The target was a DUF6088 family protein from an unclassified Akkermansia, possibly a single domain of it.

Target sequence: MIYRIRGMGRGSVFSPLDFYDLGSRDAVASALKRLKQAGSIRHLARALYDFPKEDEVLGALDPELEVVIKALERRENMNIYPSEAYAAYGLGLTEQVPMNPVFVALRPMTVQCGVRTIKIRKAPVKILAIKSRVSMSVTQALKWIGPQQVNDDRISHLSLVLTEIQKAQLLKDIRYMPLNQHDVIRRIANVSR

Starting binder sequence: MSIKELLKELGEKYGAEIGSPQLLSLYLNGMQFLAKEFKKALKKKDKKEAFEVFKKVAKEVKKVLEKYSKKLAPIFEKEPEKVAKAVLEEVES

All structures and binding outcomes below were computed, and none was measured.

## Design 1: Pro21Trp/Phe33Trp

In the binder's second helix, Pro21 rested against target Tyr89 and Val97 and made a backbone hydrogen bond to Arg116, while Phe33 covered target Val57 and Leu58. For Pro21Trp/Phe33Trp, predicted binding deteriorated, and the starting design remained the running best.

Trp21 kept the Arg116 bond but lay against target Glu64, Leu65 and Pro101, bonding to the Pro63 backbone. Trp33 found no new partners. The bulkier rings may have shifted the binder, whose Ala16 lost its bond to target Gln96.

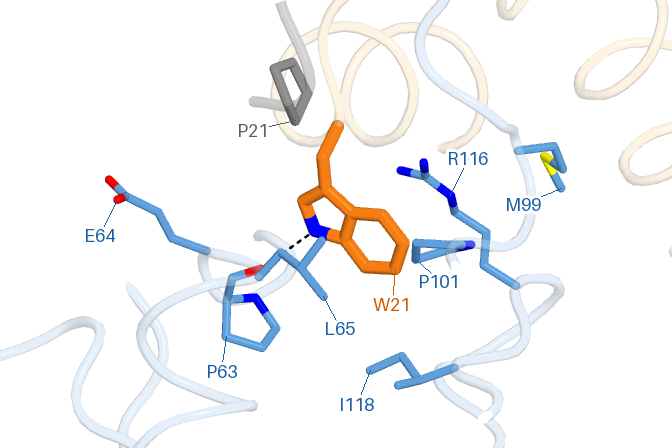
Pro21Trp near target Pro63, Glu64, Leu65 and Arg116, with the old side chain gray, the new one orange and target residues blue. Only one of the repeated predictions is pictured each time, with dashes for its possible hydrogen bonds; the discussion ignores those that don't recur across predictions.

## Design 2: Leu7Val/Glu60Asp/Tyr68Pro

Leu7, in the binder's first helix, touched target Val115. In the third helix, Glu60 grazed target Val57 and Tyr68 hydrogen-bonded to target Asp55. The variant's computed affinity seemed far lower than that of the running best.

The complex could not be modelled reliably. Proline cannot replace tyrosine's hydroxyl and tends to break helices, making it a plausible culprit, though not a proven one.

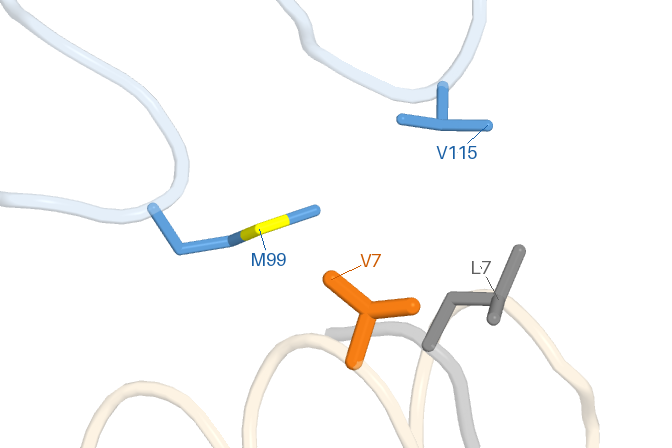
Leu7Val, overlaid on the earlier pose, beside target Met99 and Val115.

## Design 3: Glu12Gln/Leu28Ile/Lys67Leu

The backbone of binder Glu12 bonded to target Gln96, Leu28 lay against target Met99 and Val115, and Lys67 formed a salt bridge with target Asp55. The three substitutions sharply reduced predicted affinity.

No dependable binding geometry emerged. Leucine cannot pair with an aspartate's charge, and isoleucine, which branches closer to the backbone, may have fitted the nonpolar patch less well.

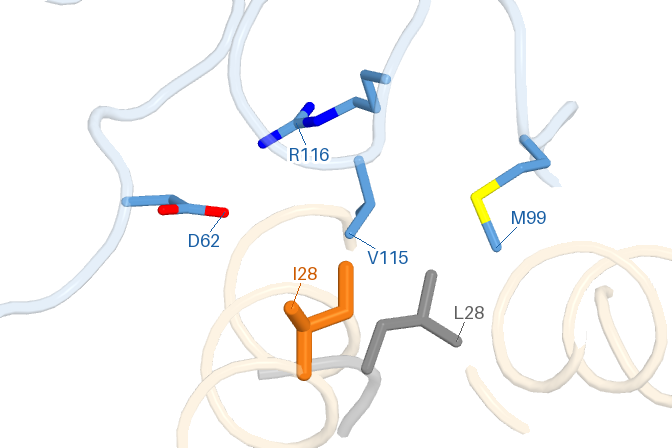
Leu28Ile among target Asp62, Met99, Val115 and Arg116.

## Design 4: Ser20Leu/Leu24Ile/Phe33Thr

Binder Ser20, in the loop before the second helix, brushed target Tyr89 and Val97. Leu24 leaned on that same valine, and Phe33 on target Val57 and Leu58. Set against the running best, this design was predicted to bind much worse.

Its placement on the target was uncertain. Threonine probably covered less of the nonpolar pair than a ring did, although either accompanying mutation could also have hurt.

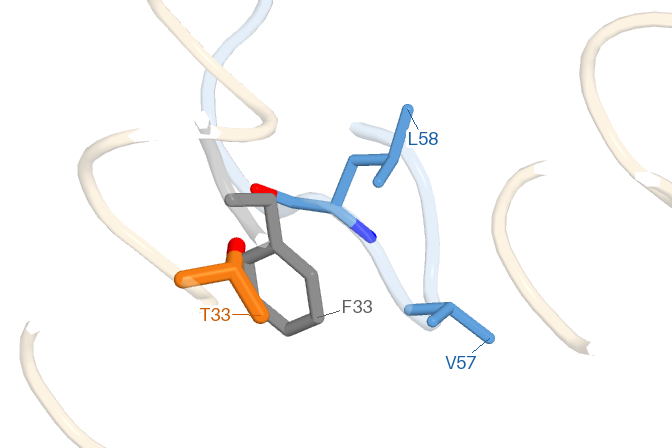
Phe33Thr, superimposed on the earlier pose, with target Val57 and Leu58.

## Design 5: Pro21Asp/Asn29Gln

Binder Pro21 sat by target Tyr89, Val97 and Arg116, and Asn29, further along the second helix, hydrogen-bonded to target Asp62. In Pro21Asp/Asn29Gln, the binder's modelled hold was stronger, and this became the running best.

Asp21 formed a salt bridge with target Arg116, touched Leu65 and made backbone hydrogen bonds with Tyr89 and Arg116. The longer Gln29 bonded to the backbone of target Ala60 and Asp62 and rested on Leu61. Both charge pairing and added reach plausibly helped, but their shares could not be separated.

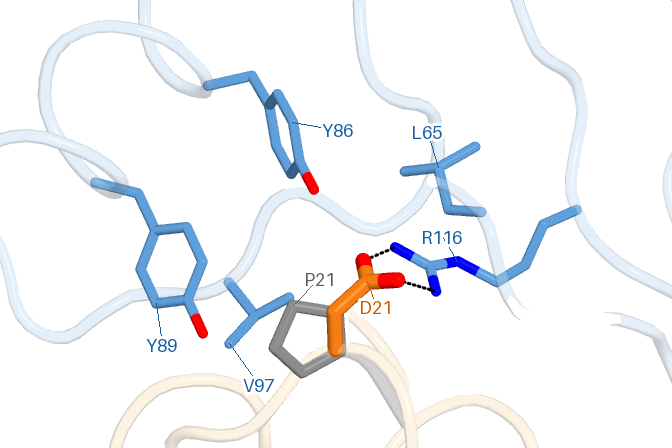
Pro21Asp with target Leu65, Tyr86, Tyr89, Val97 and Arg116.

## Design 6: Ala16Asp/Gly30Phe

Ala16, in the binder's first helix, lay against target Glu95 and bonded through its backbone to Gln96. Gly30, in the second, scarcely reached target Leu58. For Ala16Asp/Gly30Phe, binding was predicted to deteriorate greatly.

Phe30 reached target Val57 and Leu58, but Asp16 put a negative charge beside Glu95 and lost the Gln96 bond. Binder Ser25 also lost its bond to target Arg116. Repulsion may have outweighed the added nonpolar contact.

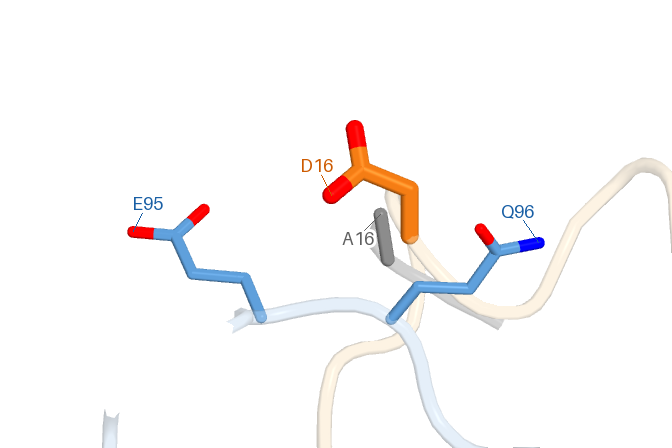
Ala16Asp next to target Glu95 and Gln96.

## Design 7: Gly15Lys/Asp21Trp

Gly15, in the binder's first helix, skimmed target Glu95, Gln96 and Val97, while Asp21 paired with target Arg116. The variant's predicted affinity appeared about the same as that of the running best, and neither mutation was kept.

Lys15 lay against target Gln96, and Trp21 spread over target Glu64, Leu65, Pro101 and Arg116. The salt bridge disappeared, as did the bonds from binder Glu12 and Ala16 to Gln96. Broader packing perhaps offset these polar losses.

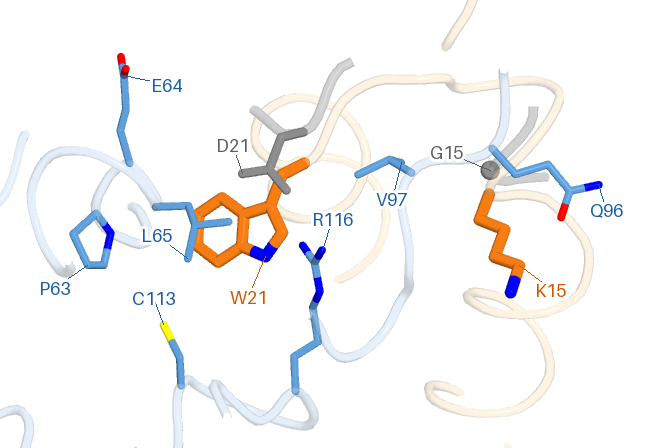
Asp21Trp and Gly15Lys with target Glu64, Leu65, Gln96, Val97 and Arg116.

## Design 8: Lys8Glu/Ser25Asn/Phe33His

Lys8, in the binder's first helix, only brushed target Met99 and Asn100. Ser25 hydrogen-bonded to target Arg116, and Phe33 covered target Val57 and Leu58. Together, the substitutions enhanced computed affinity, and all were carried into the new running best.

Asn25 kept the Arg116 bond and added one to the target's Pro63 backbone, as an amide that both donates and accepts can. Glu8 settled against Met99, and His33 retained the old ring's partners. Binder Gly15 also gained a backbone-to-backbone bond with target Val97. The added hydrogen bonds offered a likely explanation, though no mutation was tested alone.

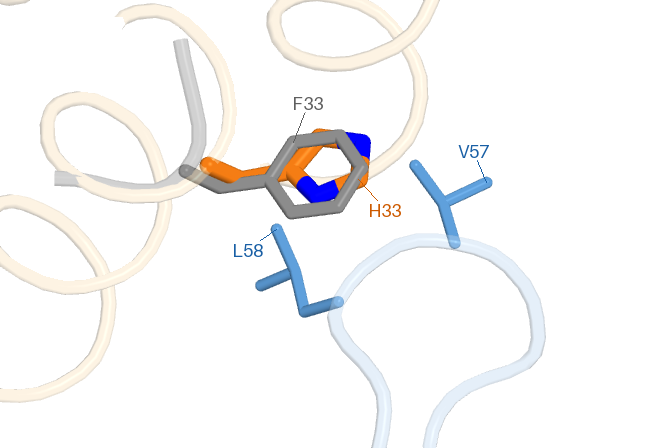
Phe33His beside target Val57 and Leu58.

## Design 9: Ala16Asp/Gln22Glu

Binder Ala16 touched and bonded to target Gln96, while Gln22, early in the second helix, made glancing contact with target Glu64. Compared with the running best, Ala16Asp/Gln22Glu came out far worse in predicted binding.

Both new carboxylates faced their own charge, Asp16 near target Glu95 and Glu22 near Glu64. The binder's bonds from Gly19 to target Tyr89 and from Asp21 to target Tyr86 were lost. As in design 6, repulsion was a likely cause.

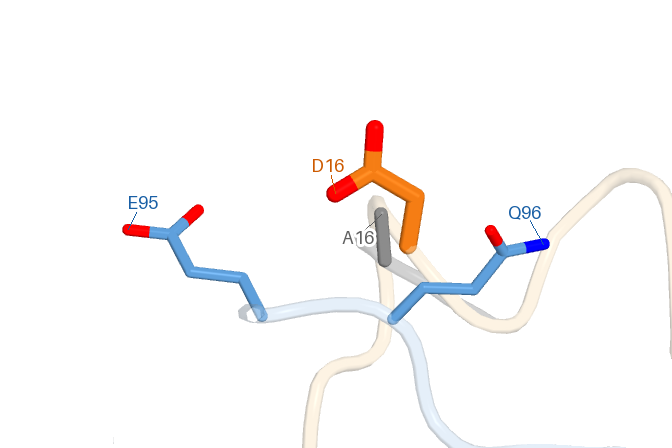
Ala16Asp alongside target Glu95 and Gln96.

## Design 10: Ala16Ser/Asp21Lys/Leu26Ala

Binder Ala16 adjoined target Gln96, and Leu26 rested on target Leu61. Asp21 touched target Leu65, hydrogen-bonded to Tyr86 and paired with Arg116. In this variant, the binder's hold was predicted to be much weaker.

No trustworthy complex was obtained. Lysine would bring a positive charge toward Arg116, and alanine would leave Leu61 less covered, so several losses may have combined.

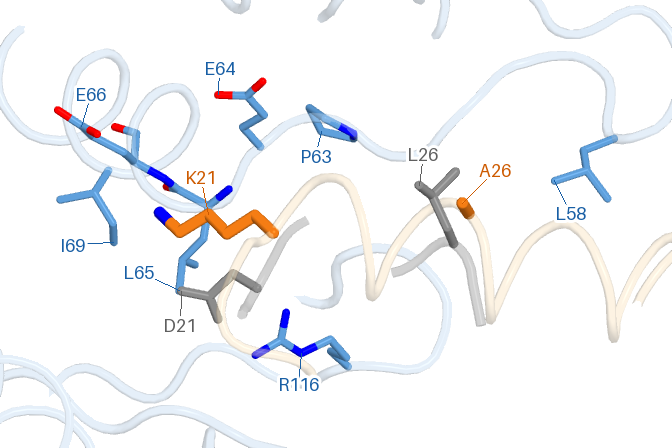
Asp21Lys and Leu26Ala, placed on the earlier pose, near target Leu58, Glu64, Leu65 and Arg116.

## Design 11: Ala16Ser/Asp21Glu/Glu49Lys

Binder Ala16 bonded to target Gln96, and Asp21 to target Tyr86 and Arg116. Glu49, in the third helix, had no consistent partner on the target. For this variant, modelled binding deteriorated markedly.

Glu21 preserved both the hydrogen bond and the salt bridge, and Lys49 stayed clear of the interface. Ser16, however, lost steady contact, and the bonds from binder Glu12 to target Gln96 and from Gly15 to target Val97 vanished. A loosened first helix may have mattered more than the retained charge pair.

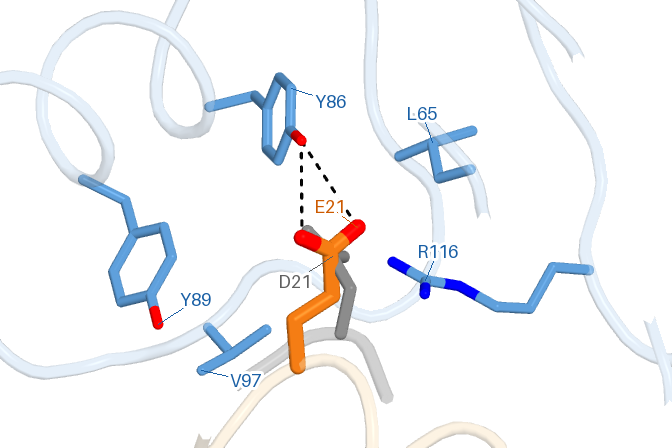
Asp21Glu among target Leu65, Tyr86, Tyr89, Val97 and Arg116.

## Design 12: Glu12Asn/Leu28Pro/Lys67Glu

Binder Glu12 contacted target Gln96 and Met99, Leu28 nestled against target Met99, Val115 and Arg116, and Lys67 paired with target Asp55. The variant's predicted affinity looked far lower than that of the running best.

The model gave no reliable arrangement. Proline probably distorted the second helix, while Glu67 would turn attraction to Asp55 into repulsion. Design 3 had changed the same positions and fared similarly.

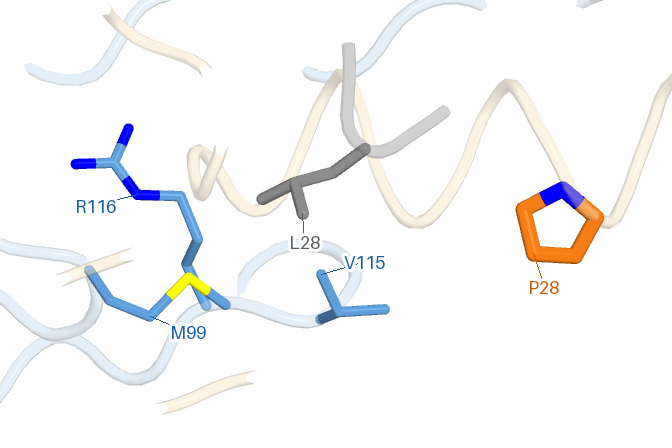
Leu28Pro, overlaid on the earlier pose, with target Met99, Val115 and Arg116.

## Design 13: Leu7Phe/Glu60Thr/Tyr68Ile

Binder Leu7 now only grazed target Met99 and Val115, Glu60 brushed target Val57, and Tyr68 bonded to target Asp55. These substitutions greatly reduced computed affinity.

The binder's position was left unresolved. As in design 2, the tyrosine hydroxyl was gone, suggesting that its bond mattered, although disturbed packing within the binder was also possible.

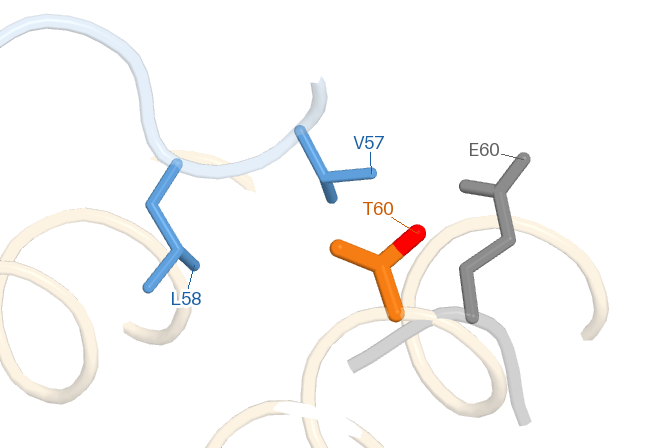
Glu60Thr, superimposed on the earlier pose, near target Val57 and Leu58.

## Design 14: Glu8Pro/Glu12Trp

Both binder glutamates lay against target Met99, and Glu12 also made a backbone bond to target Gln96. Relative to the running best, Glu8Pro/Glu12Trp was predicted to bind worse.

The new residues kept those interactions, and binder Leu7 regained target Val115, so the contacts did not explain the decline. Proline may have strained the first helix.

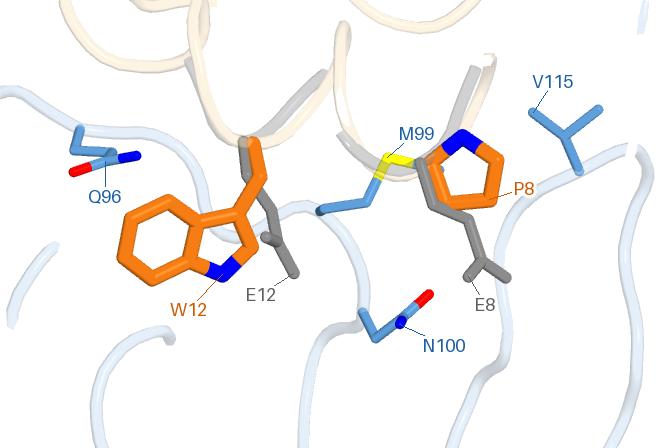
Glu12Trp and Glu8Pro with target Gln96, Met99, Asn100 and Val115.

## Design 15: Ala16Asn/Gln22Asn/Asn25Tyr

Binder Ala16 bonded to target Gln96, Gln22 skimmed target Glu64, and Asn25 linked the target's Pro63 backbone to Arg116. In this variant, the binder's expected hold was far weaker.

Asn22 gained hydrogen bonds to target Glu66, Arg116 and the Leu65 backbone. Tyr25 turned toward target Met99 and Val115, bonding to the Met99 backbone and giving up its former bonds. Asn16 touched target Glu95 instead of Gln96, and binder Gly15 lost its bond to target Val97. The new contacts apparently could not replace those displaced.

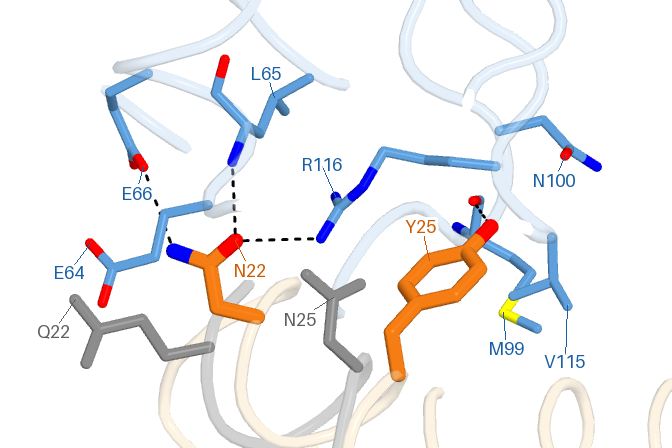
Asn25Tyr and Gln22Asn with target Glu64, Leu65, Glu66, Met99, Val115 and Arg116.

## Design 16: Glu8Trp/Asp21Leu

Binder Glu8 touched target Met99, while Asp21 engaged target Leu65, Tyr86 and Arg116. For Glu8Trp/Asp21Leu, predicted binding deteriorated steeply.

No convincing docked structure resulted. Leucine offered neither aspartate's charge nor the broad ring that may have compensated in design 7, though Trp8 could also have interfered.

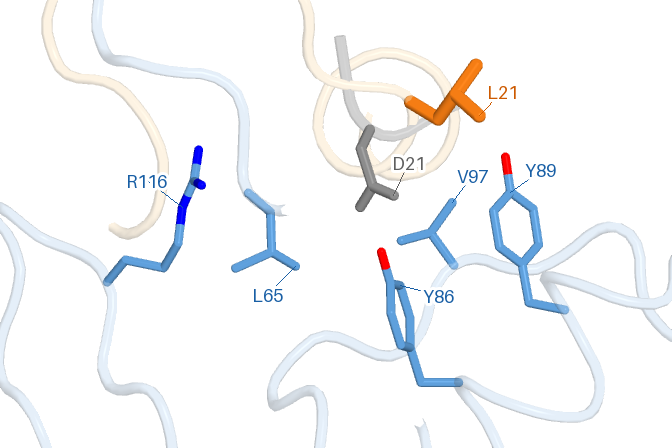
Asp21Leu beside target Leu65, Tyr86, Tyr89, Val97 and Arg116.

## What the predictions favored

Design 8 was the best overall, carrying Lys8Glu/Pro21Asp/Ser25Asn/Asn29Gln/Phe33His. It had a confidently modelled interface and was predicted to bind far better than the starting design.

Final binder sequence: MSIKELLEELGEKYGAEIGSDQLLNLYLQGMQHLAKEFKKALKKKDKKEAFEVFKKVAKEVKKVLEKYSKKLAPIFEKEPEKVAKAVLEEVES

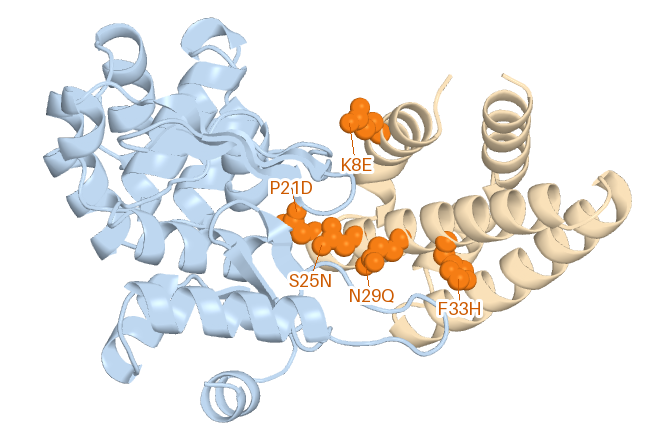
The whole final complex, with the target pale blue, the binder pale orange and side chains that differ from the start as orange spheres.

Since mutations always came in groups, preferences at single positions remained inferences. On the binder's second helix, the predictions favored polar side chains matched to their partners: Asp21 for target Arg116 and Tyr86, Asn25 for Arg116 and the Pro63 backbone, and Gln29 for the Ala60 and Asp62 backbone. Tryptophan at 21 was tolerated in one pairing but brought no gain. Around these, they favored leucines at 24, 26 and 28 against target Val97, Leu61 and Met99/Val115, and a modest ring at 33 over target Val57 and Leu58.

On the first helix, they favored Glu8 and Glu12 against target Met99, with small Gly15 and Ala16 allowing backbone bonds to target Val97 and Gln96. Every design that replaced Ala16 fared far worse. On the third helix, they favored keeping Val64 against target Val57 and Leu58, with a positive charge at 67 and a hydrogen-bond donor at 68 for target Asp55.

They disfavored designs that placed acids at 16 or 22 near target Glu95 or Glu64, put lysine at 21 near Arg116, introduced proline within a helix, or traded established hydrogen bonds for bulk.